Nanobody variants against a pentatricopeptide repeat protein

Target, a pentatricopeptide repeat-containing protein from asterids: MDFKLRNFDSAPYTIWLIGLCQAGRSEEALKIFNILEECGINVSPPSCVMLIRNLCREQNLDQAMDIFLYTLEKGFMLMPRICNQLLKCLLCSQGKAKHALDLVNRMKSMGYDLDSCLHQTTKFLLRGHWNTREMENASPGQTL

Starting nanobody, numbered sequentially along the chain: EVQLVESGGGLVQAGGSLRLSCVASGIDIGFSRLAWYRQPPGNERDWVATIKYVSKTYADSVKGRFTVSRDNAKNTLYLQMNSLEPEDTATYYCWDQSNQIWGQGTLVTVSS

Structure prediction before any mutation:
Amino acid sequence: MDFKLRNFDSAPYTIWLIGLCQAGRSEEALKIFNILEECGINVSPPSCVMLIRNLCREQNLDQAMDIFLYTLEKGFMLMPRICNQLLKCLLCSQGKAKHALDLVNRMKSMGYDLDSCLHQTTKFLLRGHWNTREMENASPGQTL
Amino acid sequence: EVQLVESGGGLVQAGGSLRLSCVASGIDIGFSRLAWYRQPPGNERDWVATIKYVSKTYADSVKGRFTVSRDNAKNTLYLQMNSLEPEDTATYYCWDQSNQIWGQGTLVTVSS
Repeated sequence: MDFKLRNFDSAPYTIWLIGLCQAGRSEEALKIFNILEECGINVSPPSCVMLIRNLCREQNLDQAMDIFLYTLEKGFMLMPRICNQLLKCLLCSQGKAKHALDLVNRMKSMGYDLDSCLHQTTKFLLRGHWNTREMENASPGQTL
Repeated sequence: EVQLVESGGGLVQAGGSLRLSCVASGIDIGFSRLAWYRQPPGNERDWVATIKYVSKTYADSVKGRFTVSRDNAKNTLYLQMNSLEPEDTATYYCWDQSNQIWGQGTLVTVSS
């Protein structure tokens, strides 16, 4: 690995990644993300936010999870809005409720304020936007 | 406490195959960034493969021959090694990046 590449400023890649996301070219943006990660070049928080947002819109939730986990490993905390968007998408998807629970548990371990992050998701559930029979969340036993 | 235990190593002839296992406890591997490394005799530890939630990456020397995977129900990470070469002889380790924990390793010997 070339040490110069590991410390390269990511600003040009941020502009490129955001532009691809805005153009709806998420698959190309993901390829660039993967190349940058393999080269040891940090992908900027704005790029990660745009990727997660677009991937959620496209229902590509597994890749959105990869990007989110990347941000946790780097110590970059995303805004509650993005966290809730991903959680809502997971909870609304068939067979992904366990993934949403696992994500919440990981967020707790990394220091997220779960009351702030989960408040909007709880409101969404109470308004009946999700199929309640598919919810596998622990009862409100308050075991956060 | 996080523990990683590798198994499946052994002696195999060139061209053969092996499947390594890494059983984890204390973490949920479905949400962990996990990797395989190997240390050839007398050499430094080299990266082999990484698996994230869905994404997988490989060192150039093993691409097309090795496959990393996991079984979340068994909390086990796998490395399928095909078309083995004598240069693949090494102790193979699994690595949990989040907790900075290594397994104890499993020896793979590929004879010509």

All structures and outcomes here are computed predictions, and none has been checked by experiment.

1. G30Q+T57R mutates the binder's CDR1 and CDR2 loops. The starting design has no reliable placement on the target, so Gly30 and Thr57 have no assignable contacts. The variant outperforms it in silico and becomes the incumbent. Gln30 rests against target Met65 and hydrogen-bonds to Asp66, while Arg57 hydrogen-bonds to the backbone of target Glu37. An anchor in each loop may be what settles the pose.

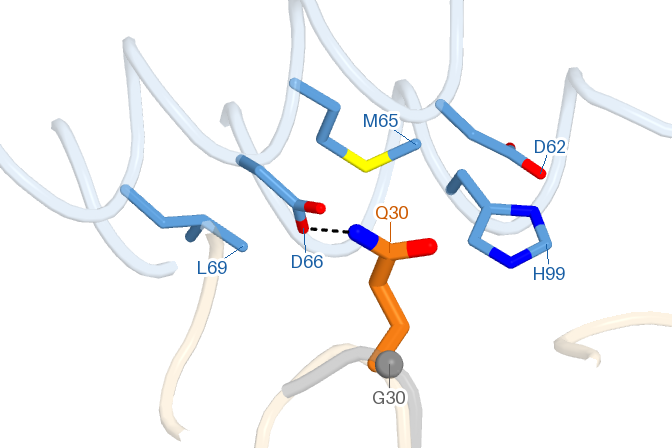
G30Q near target Met65 and Asp66, with the old binder laid onto the new pose (old side chain gray, new one orange, target residues blue). Here and below, any dashes link polar atoms that lie close in one sampled model; the text follows the consensus of the predictions, so the two can differ.

2. Q30L+F31I replaces Gln30, the partner of target Met65 and Asp66, and Phe31, which touches target Met65, Leu69, Asp102, Leu103 and Arg106. The calculation disfavors the pair, and it is dropped. No dependable pose emerges. Leucine cannot make the glutamine's hydrogen bond, and beta-branched isoleucine may fit poorly at position 31; either could be responsible.

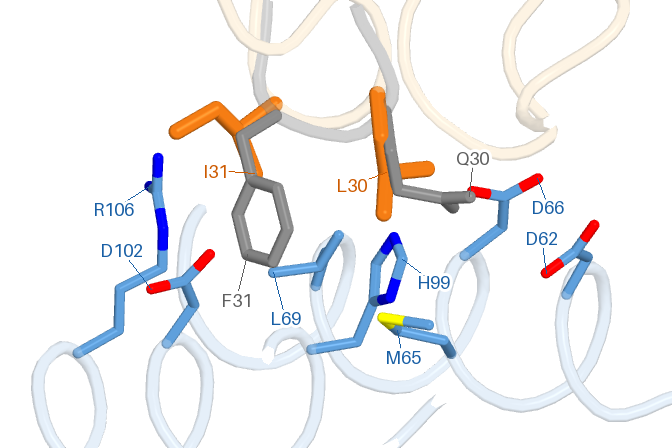
Q30L+F31I laid onto the earlier design's pose, near target Met65, Asp66, Leu69 and Arg106.

3. Y53F+S55I changes CDR2, where Tyr53 lies against target Asp66, Leu69 and Glu73, and Ser55 touches and hydrogen-bonds to target Glu37. This variant scores above the incumbent and replaces it. Phe53 adds target Tyr70 to the tyrosine's contacts, and Ile55 packs against target Phe33 and Glu37. Binder Val54 reaches target Leu30, and the backbones of Val54 and Lys56 gain hydrogen bonds to target Asn34. Better seating of a more hydrophobic loop probably outweighs two losses: Phe31 leaves target Leu103, and binder Arg33 loses its salt bridge to target Glu73.

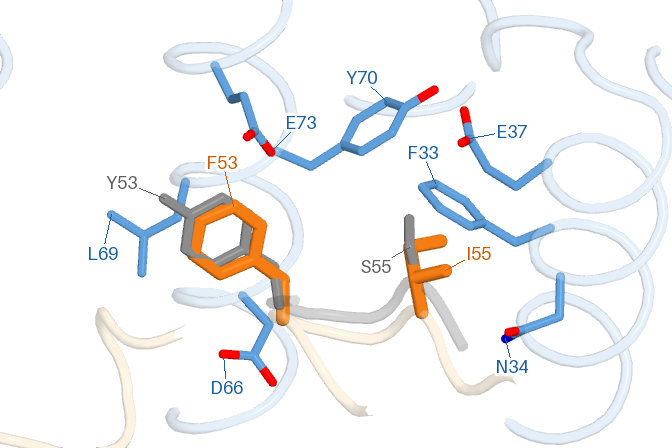
Y53F+S55I with target Phe33, Glu37, Leu69 and Tyr70.

4. V54K+K56Q replaces Val54, which sits among target Leu30, Phe33, Asp66 and Ile67, and Lys56; both backbones bond to target Asn34. The variant scores far below the incumbent and is discarded. It cannot be placed reliably, most likely because lysine brings a long, charged side chain into a largely nonpolar site.

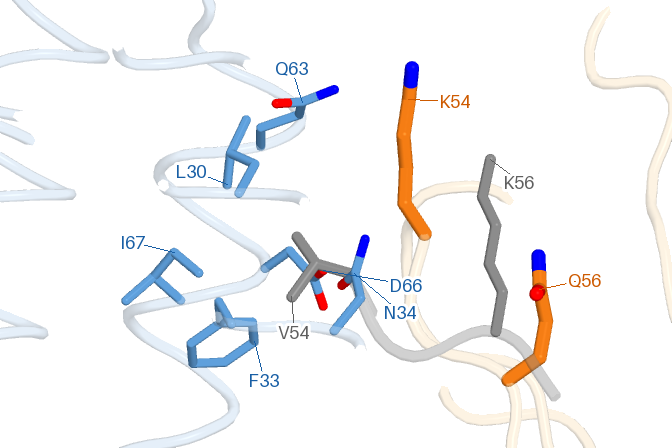
V54K+K56Q with target Leu30, Phe33, Asn34 and Ile67.

5. K52R+V54T exchanges Lys52, salt-bridged to target Glu73, and Val54, beside target Phe33 and Ile67. It underperforms badly in silico, so the incumbent stays. The model finds no convincing pose. Threonine has nearly the shape of valine, which suggests a cost for burying its hydroxyl, although the bulkier arginine could also be at fault.

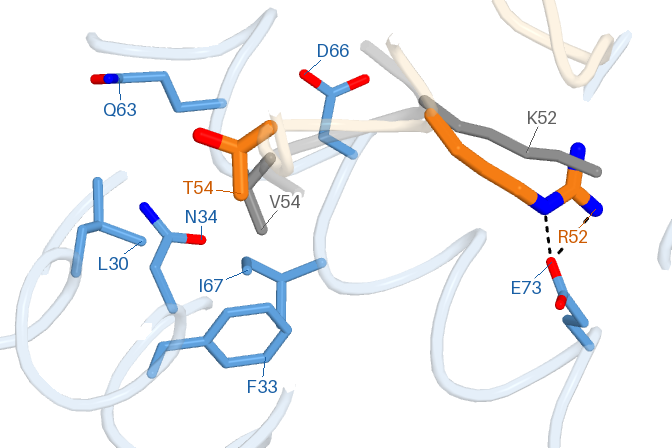
K52R+V54T with target Phe33, Ile67 and Glu73.

6. D28E+F31D+V54T combines the same Val54 mutation with two in CDR1. Asp28 forms a salt bridge with target Lys98 and a hydrogen bond with His99, close to the like charge of Asp102. Phe31 touches target Leu69, Asp102 and Arg106. The calculation strongly disfavors the set, and it is not kept. The pose is again unresolved, plausibly because both loops lose a hydrophobic contact and Asp31 would repel target Asp102.

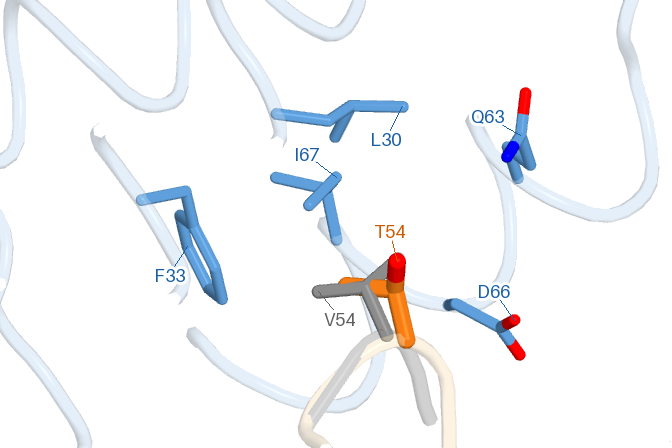
V54T with target Leu30, Phe33 and Ile67.

7. F53E+V54P replaces Phe53, lying across target Asp66, Leu69, Tyr70 and Glu73, and Val54, whose backbone bonds to target Asn34. The result falls far below the incumbent, which stands. No trustworthy pose remains. Glutamate would sit between two target carboxylates, and proline, which lacks a backbone NH, may distort the loop.

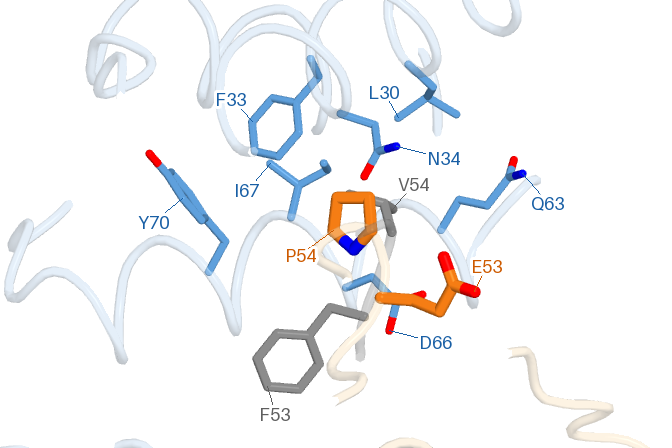
F53E+V54P with target Phe33, Asn34, Asp66 and Tyr70.

8. D28T+F31L changes Asp28, next to target Lys98, His99 and Asp102, and Phe31, on target Leu69, Asp102 and Arg106. The calculation favors this variant, making it the incumbent. Thr28 hydrogen-bonds to target Lys98 and Asp102, so relief of repulsion may repay the lost salt bridge. Leu31 keeps the phenylalanine's partners and adds target Met65 and a bond from its own backbone to target Arg106. Binder Arg33 regains target Glu73, while Phe53 and Val54 lose target Tyr70 and Asp66, respectively.

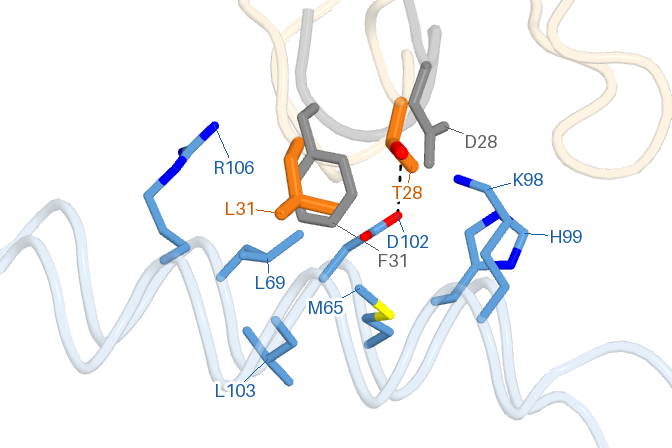
D28T+F31L with target Met65, Lys98, Asp102 and Arg106.

9. L31F+F53Y restores two starting residues. Leu31 contacts target Met65, Leu69, Asp102 and Arg106, and Phe53 contacts target Asp66, Leu69 and Glu73. The double reversion underperforms in silico and is set aside. Phe31 shifts its packing from target Arg106 to Leu103, and Tyr53 gains a hydrogen bond to target Glu73. These contacts do not readily explain the decline.

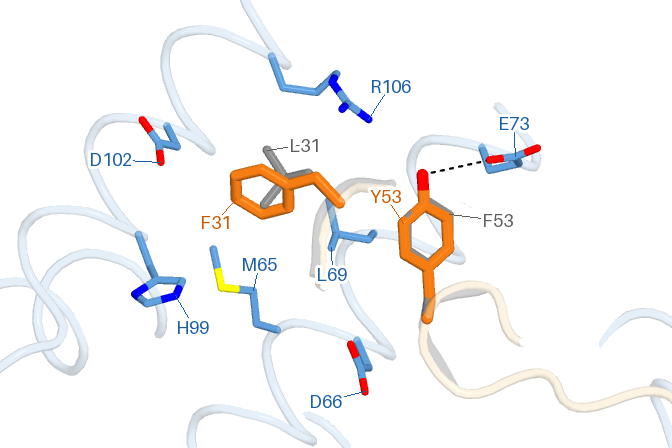
L31F+F53Y with target Met65, Leu69, Glu73 and Arg106.

10. T28Y+Q30Y+L31R enlarges three CDR1 residues. Thr28 bonds to target Lys98 and Asp102, Gln30 bonds to target Asp66 and the Asp62 backbone, and Leu31 covers the patch around target Met65 and Leu69. Scoring far below the incumbent, the variant is dropped. Both tyrosines find packing around target His99 and Asp102, and Tyr30 bonds to the latter, but the earlier hydrogen bonds vanish. Arg31 forms a salt bridge with target Asp102 while approaching the positive Arg106. That repulsion, with the lost bonds and leucine packing, probably outweighs the gains.

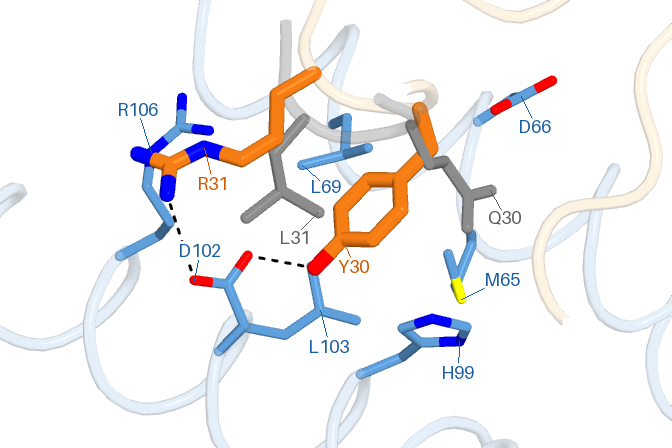
Q30Y+L31R with target Met65, His99, Asp102 and Arg106.

11. K56R+S98T alters Lys56, which bonds to target Asn34 through its backbone, and Ser98 in CDR3, which has no lasting target contact. The variant scores level with the incumbent and is not adopted. Arg56 keeps the bond and Thr98 stays unengaged, consistent with neither side chain contributing much.

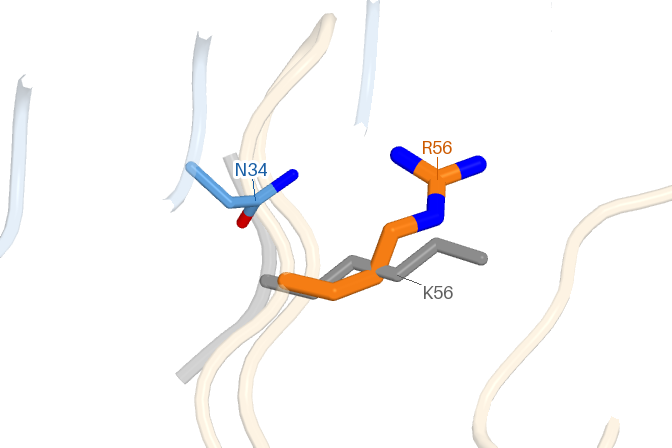
K56R beside target Asn34.

12. L31N+R33K+V54D replaces Leu31 on the target's Met65 and Leu69 patch, Arg33 opposite target Glu73, and Val54 against target Phe33 and Ile67. It is heavily disfavored by the calculation and discarded. The binder has no well-defined placement. Polar side chains at two hydrophobic anchors are the likeliest cause, with the share of R33K unknown.

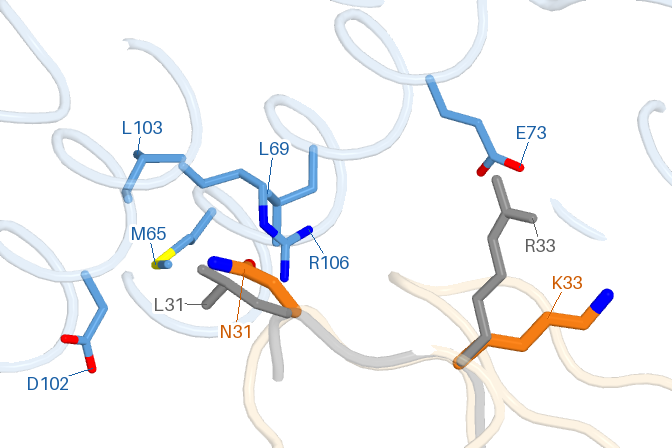
L31N+R33K laid onto the earlier design's pose, near target Met65, Leu69 and Glu73.

13. S32N+K56R+Q100N changes binder Ser32 and Gln100, neither in steady contact with the target, and Lys56, with its backbone bond to target Asn34. The variant outperforms the incumbent in silico, and all three mutations carry forward. Asn32 now hydrogen-bonds to target Arg106, Arg56 retains the backbone bond, and Asn100 remains free. The longer reach of asparagine at position 32 is the most plausible explanation, though it is not tested alone.

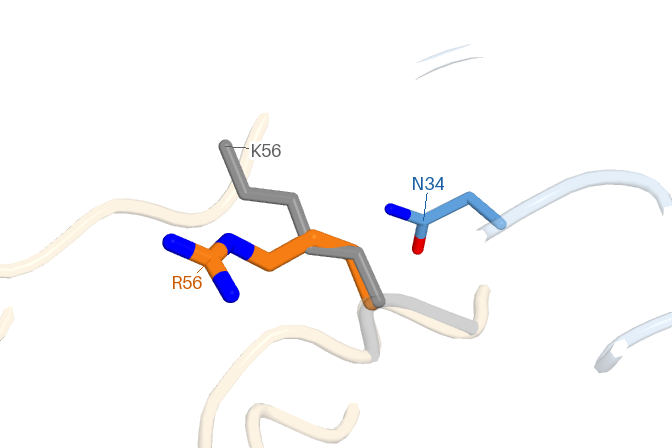
K56R with target Asn34.

14. L34M+Q97E+S98T mutates binder Leu34 in CDR1 and Gln97 and Ser98 in CDR3, none of which consistently touches the target. The calculation shows no real preference, so the incumbent remains. The replacements find no stable partners either, which probably accounts for the tie.

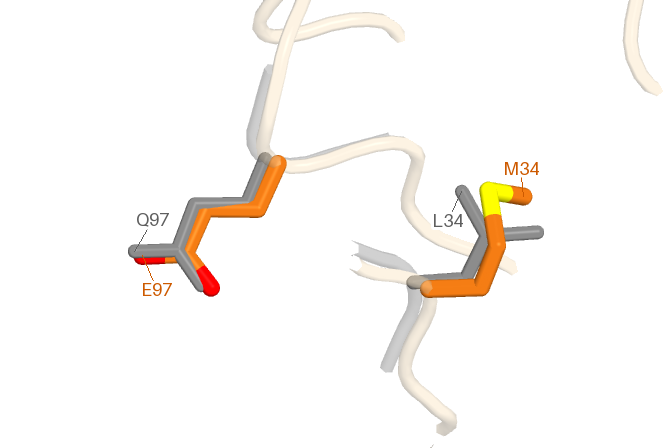
L34M+Q97E, with no target residue near enough to draw.

15. L31T+F53N+V54N replaces Leu31 and Phe53, which share target Leu69, and Val54, on target Phe33 and Ile67. The variant underperforms by a wide margin in silico and is rejected. The binder adopts a different pose, where Asn53 only grazes target Glu38 and Thr31 and Asn54 make no steady contact. The hydrophobic side chains, taken together, appear to hold the incumbent's orientation.

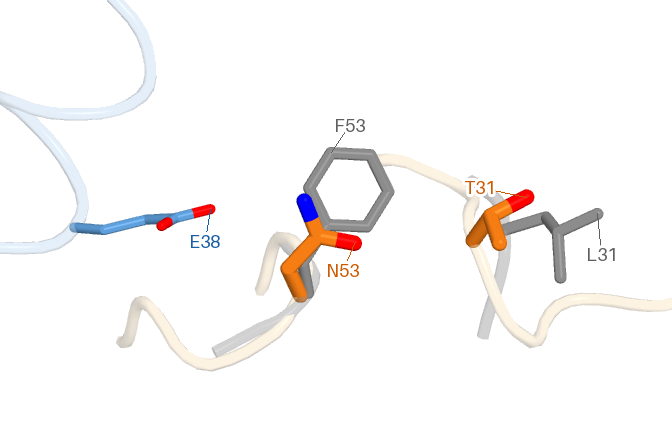
L31T+F53N and target Glu38, with the old binder laid onto the new pose.

16. Q97E+S98T changes only the binder's CDR3, where Gln97 and Ser98 lack regular target partners. It scores about the same as the incumbent and is not retained. Glu97 and Thr98 also stay clear, so the added charge is probably too distant to matter.

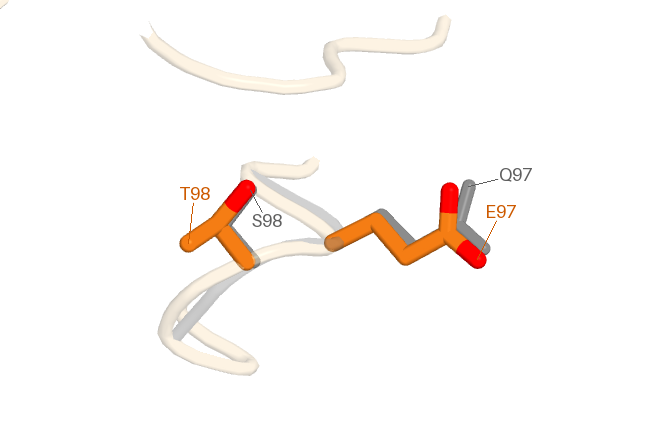
Q97E+S98T, with no target residue within drawing range.

17. L34M+Q97E pairs mutations at binder Leu34 and Gln97, both without persistent target contacts. The comparison is essentially even, and the incumbent holds. Neither new residue engages the target. Binder Arg33 loses its salt bridge to target Glu73, suggesting that this interaction is dispensable here.

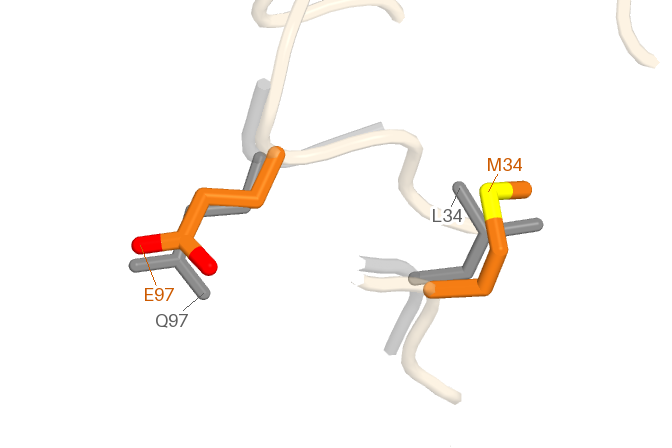
L34M+Q97E, with no target residue close enough to show.

18. L34M+S98T replaces binder Leu34 and Ser98, neither of which holds a target contact. The calculation neither favors nor disfavors it, and the incumbent is unchanged. Met34 and Thr98 form no lasting contacts, as might be expected of conservative mutations outside the binding surface.

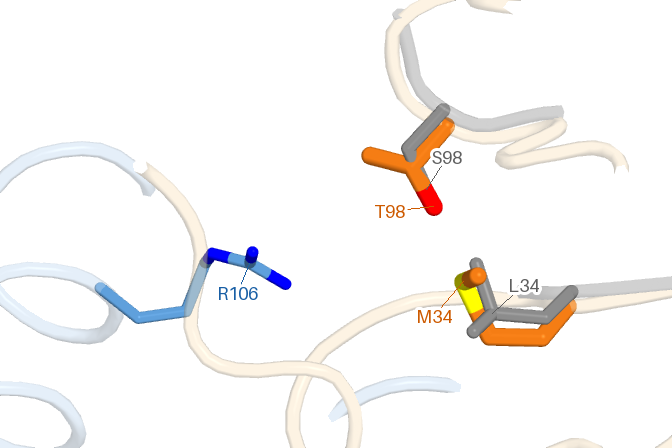
L34M+S98T with target Arg106.

The best design overall is variant 13, which carries D28T+G30Q+F31L+S32N+Y53F+S55I+K56R+T57R+Q100N. It scores far above the starting nanobody, and its interface is predicted with confidence.

Final sequence: EVQLVESGGGLVQAGGSLRLSCVASGITIQLNRLAWYRQPPGNERDWVATIKFVIRRYADSVKGRFTVSRDNAKNTLYLQMNSLEPEDTATYYCWDQSNNIWGQGTLVTVSS

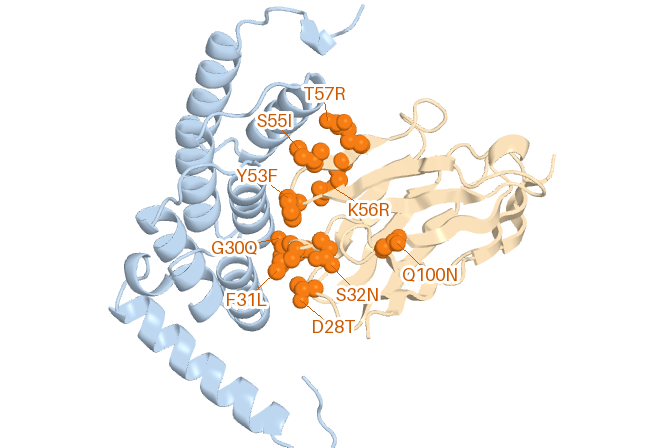
The whole final complex, with the target pale blue, the binder pale orange and side chains that differ from the start as orange spheres.

The predictions favor a binder that meets this target's helices with hydrophobic side chains in CDR1 and CDR2. Leu31 covers target Met65 and Leu69, Phe53 lies across target Asp66, Leu69 and Glu73, Val54 fits against target Phe33 and Ile67, and Ile55 adjoins it on target Phe33. Leucine at 31 with phenylalanine at 53 is preferred to the original phenylalanine and tyrosine. Because every variant combines mutations, preferences at single positions remain inferences.

Around this core, the calculation favors neutral hydrogen-bonding side chains in CDR1: Thr28 for target Lys98 and Asp102, Gln30 for target Asp62 and Asp66, and Asn32 for target Arg106. CDR2 adds backbone bonds from positions 54 and 56 to target Asn34, along with basic side chains, Lys52 for target Glu73 and Arg57 for the target's Glu37 backbone and Glu38. In the framework, Lys63 and Arg70 form modelled salt bridges with target Glu38 and Asp66, and Asn72 bonds to target Asp62.

The main thing to avoid is a polar or charged replacement in the core. Every variant that replaces Val54, or puts a charged or small polar residue at 31 or 53, is strongly disfavored, even when it gains a salt bridge. Like charges beside target Asp102 or Arg106 also look unfavorable. The mutations tried at binder positions 34, 97 and 98 make little predicted difference.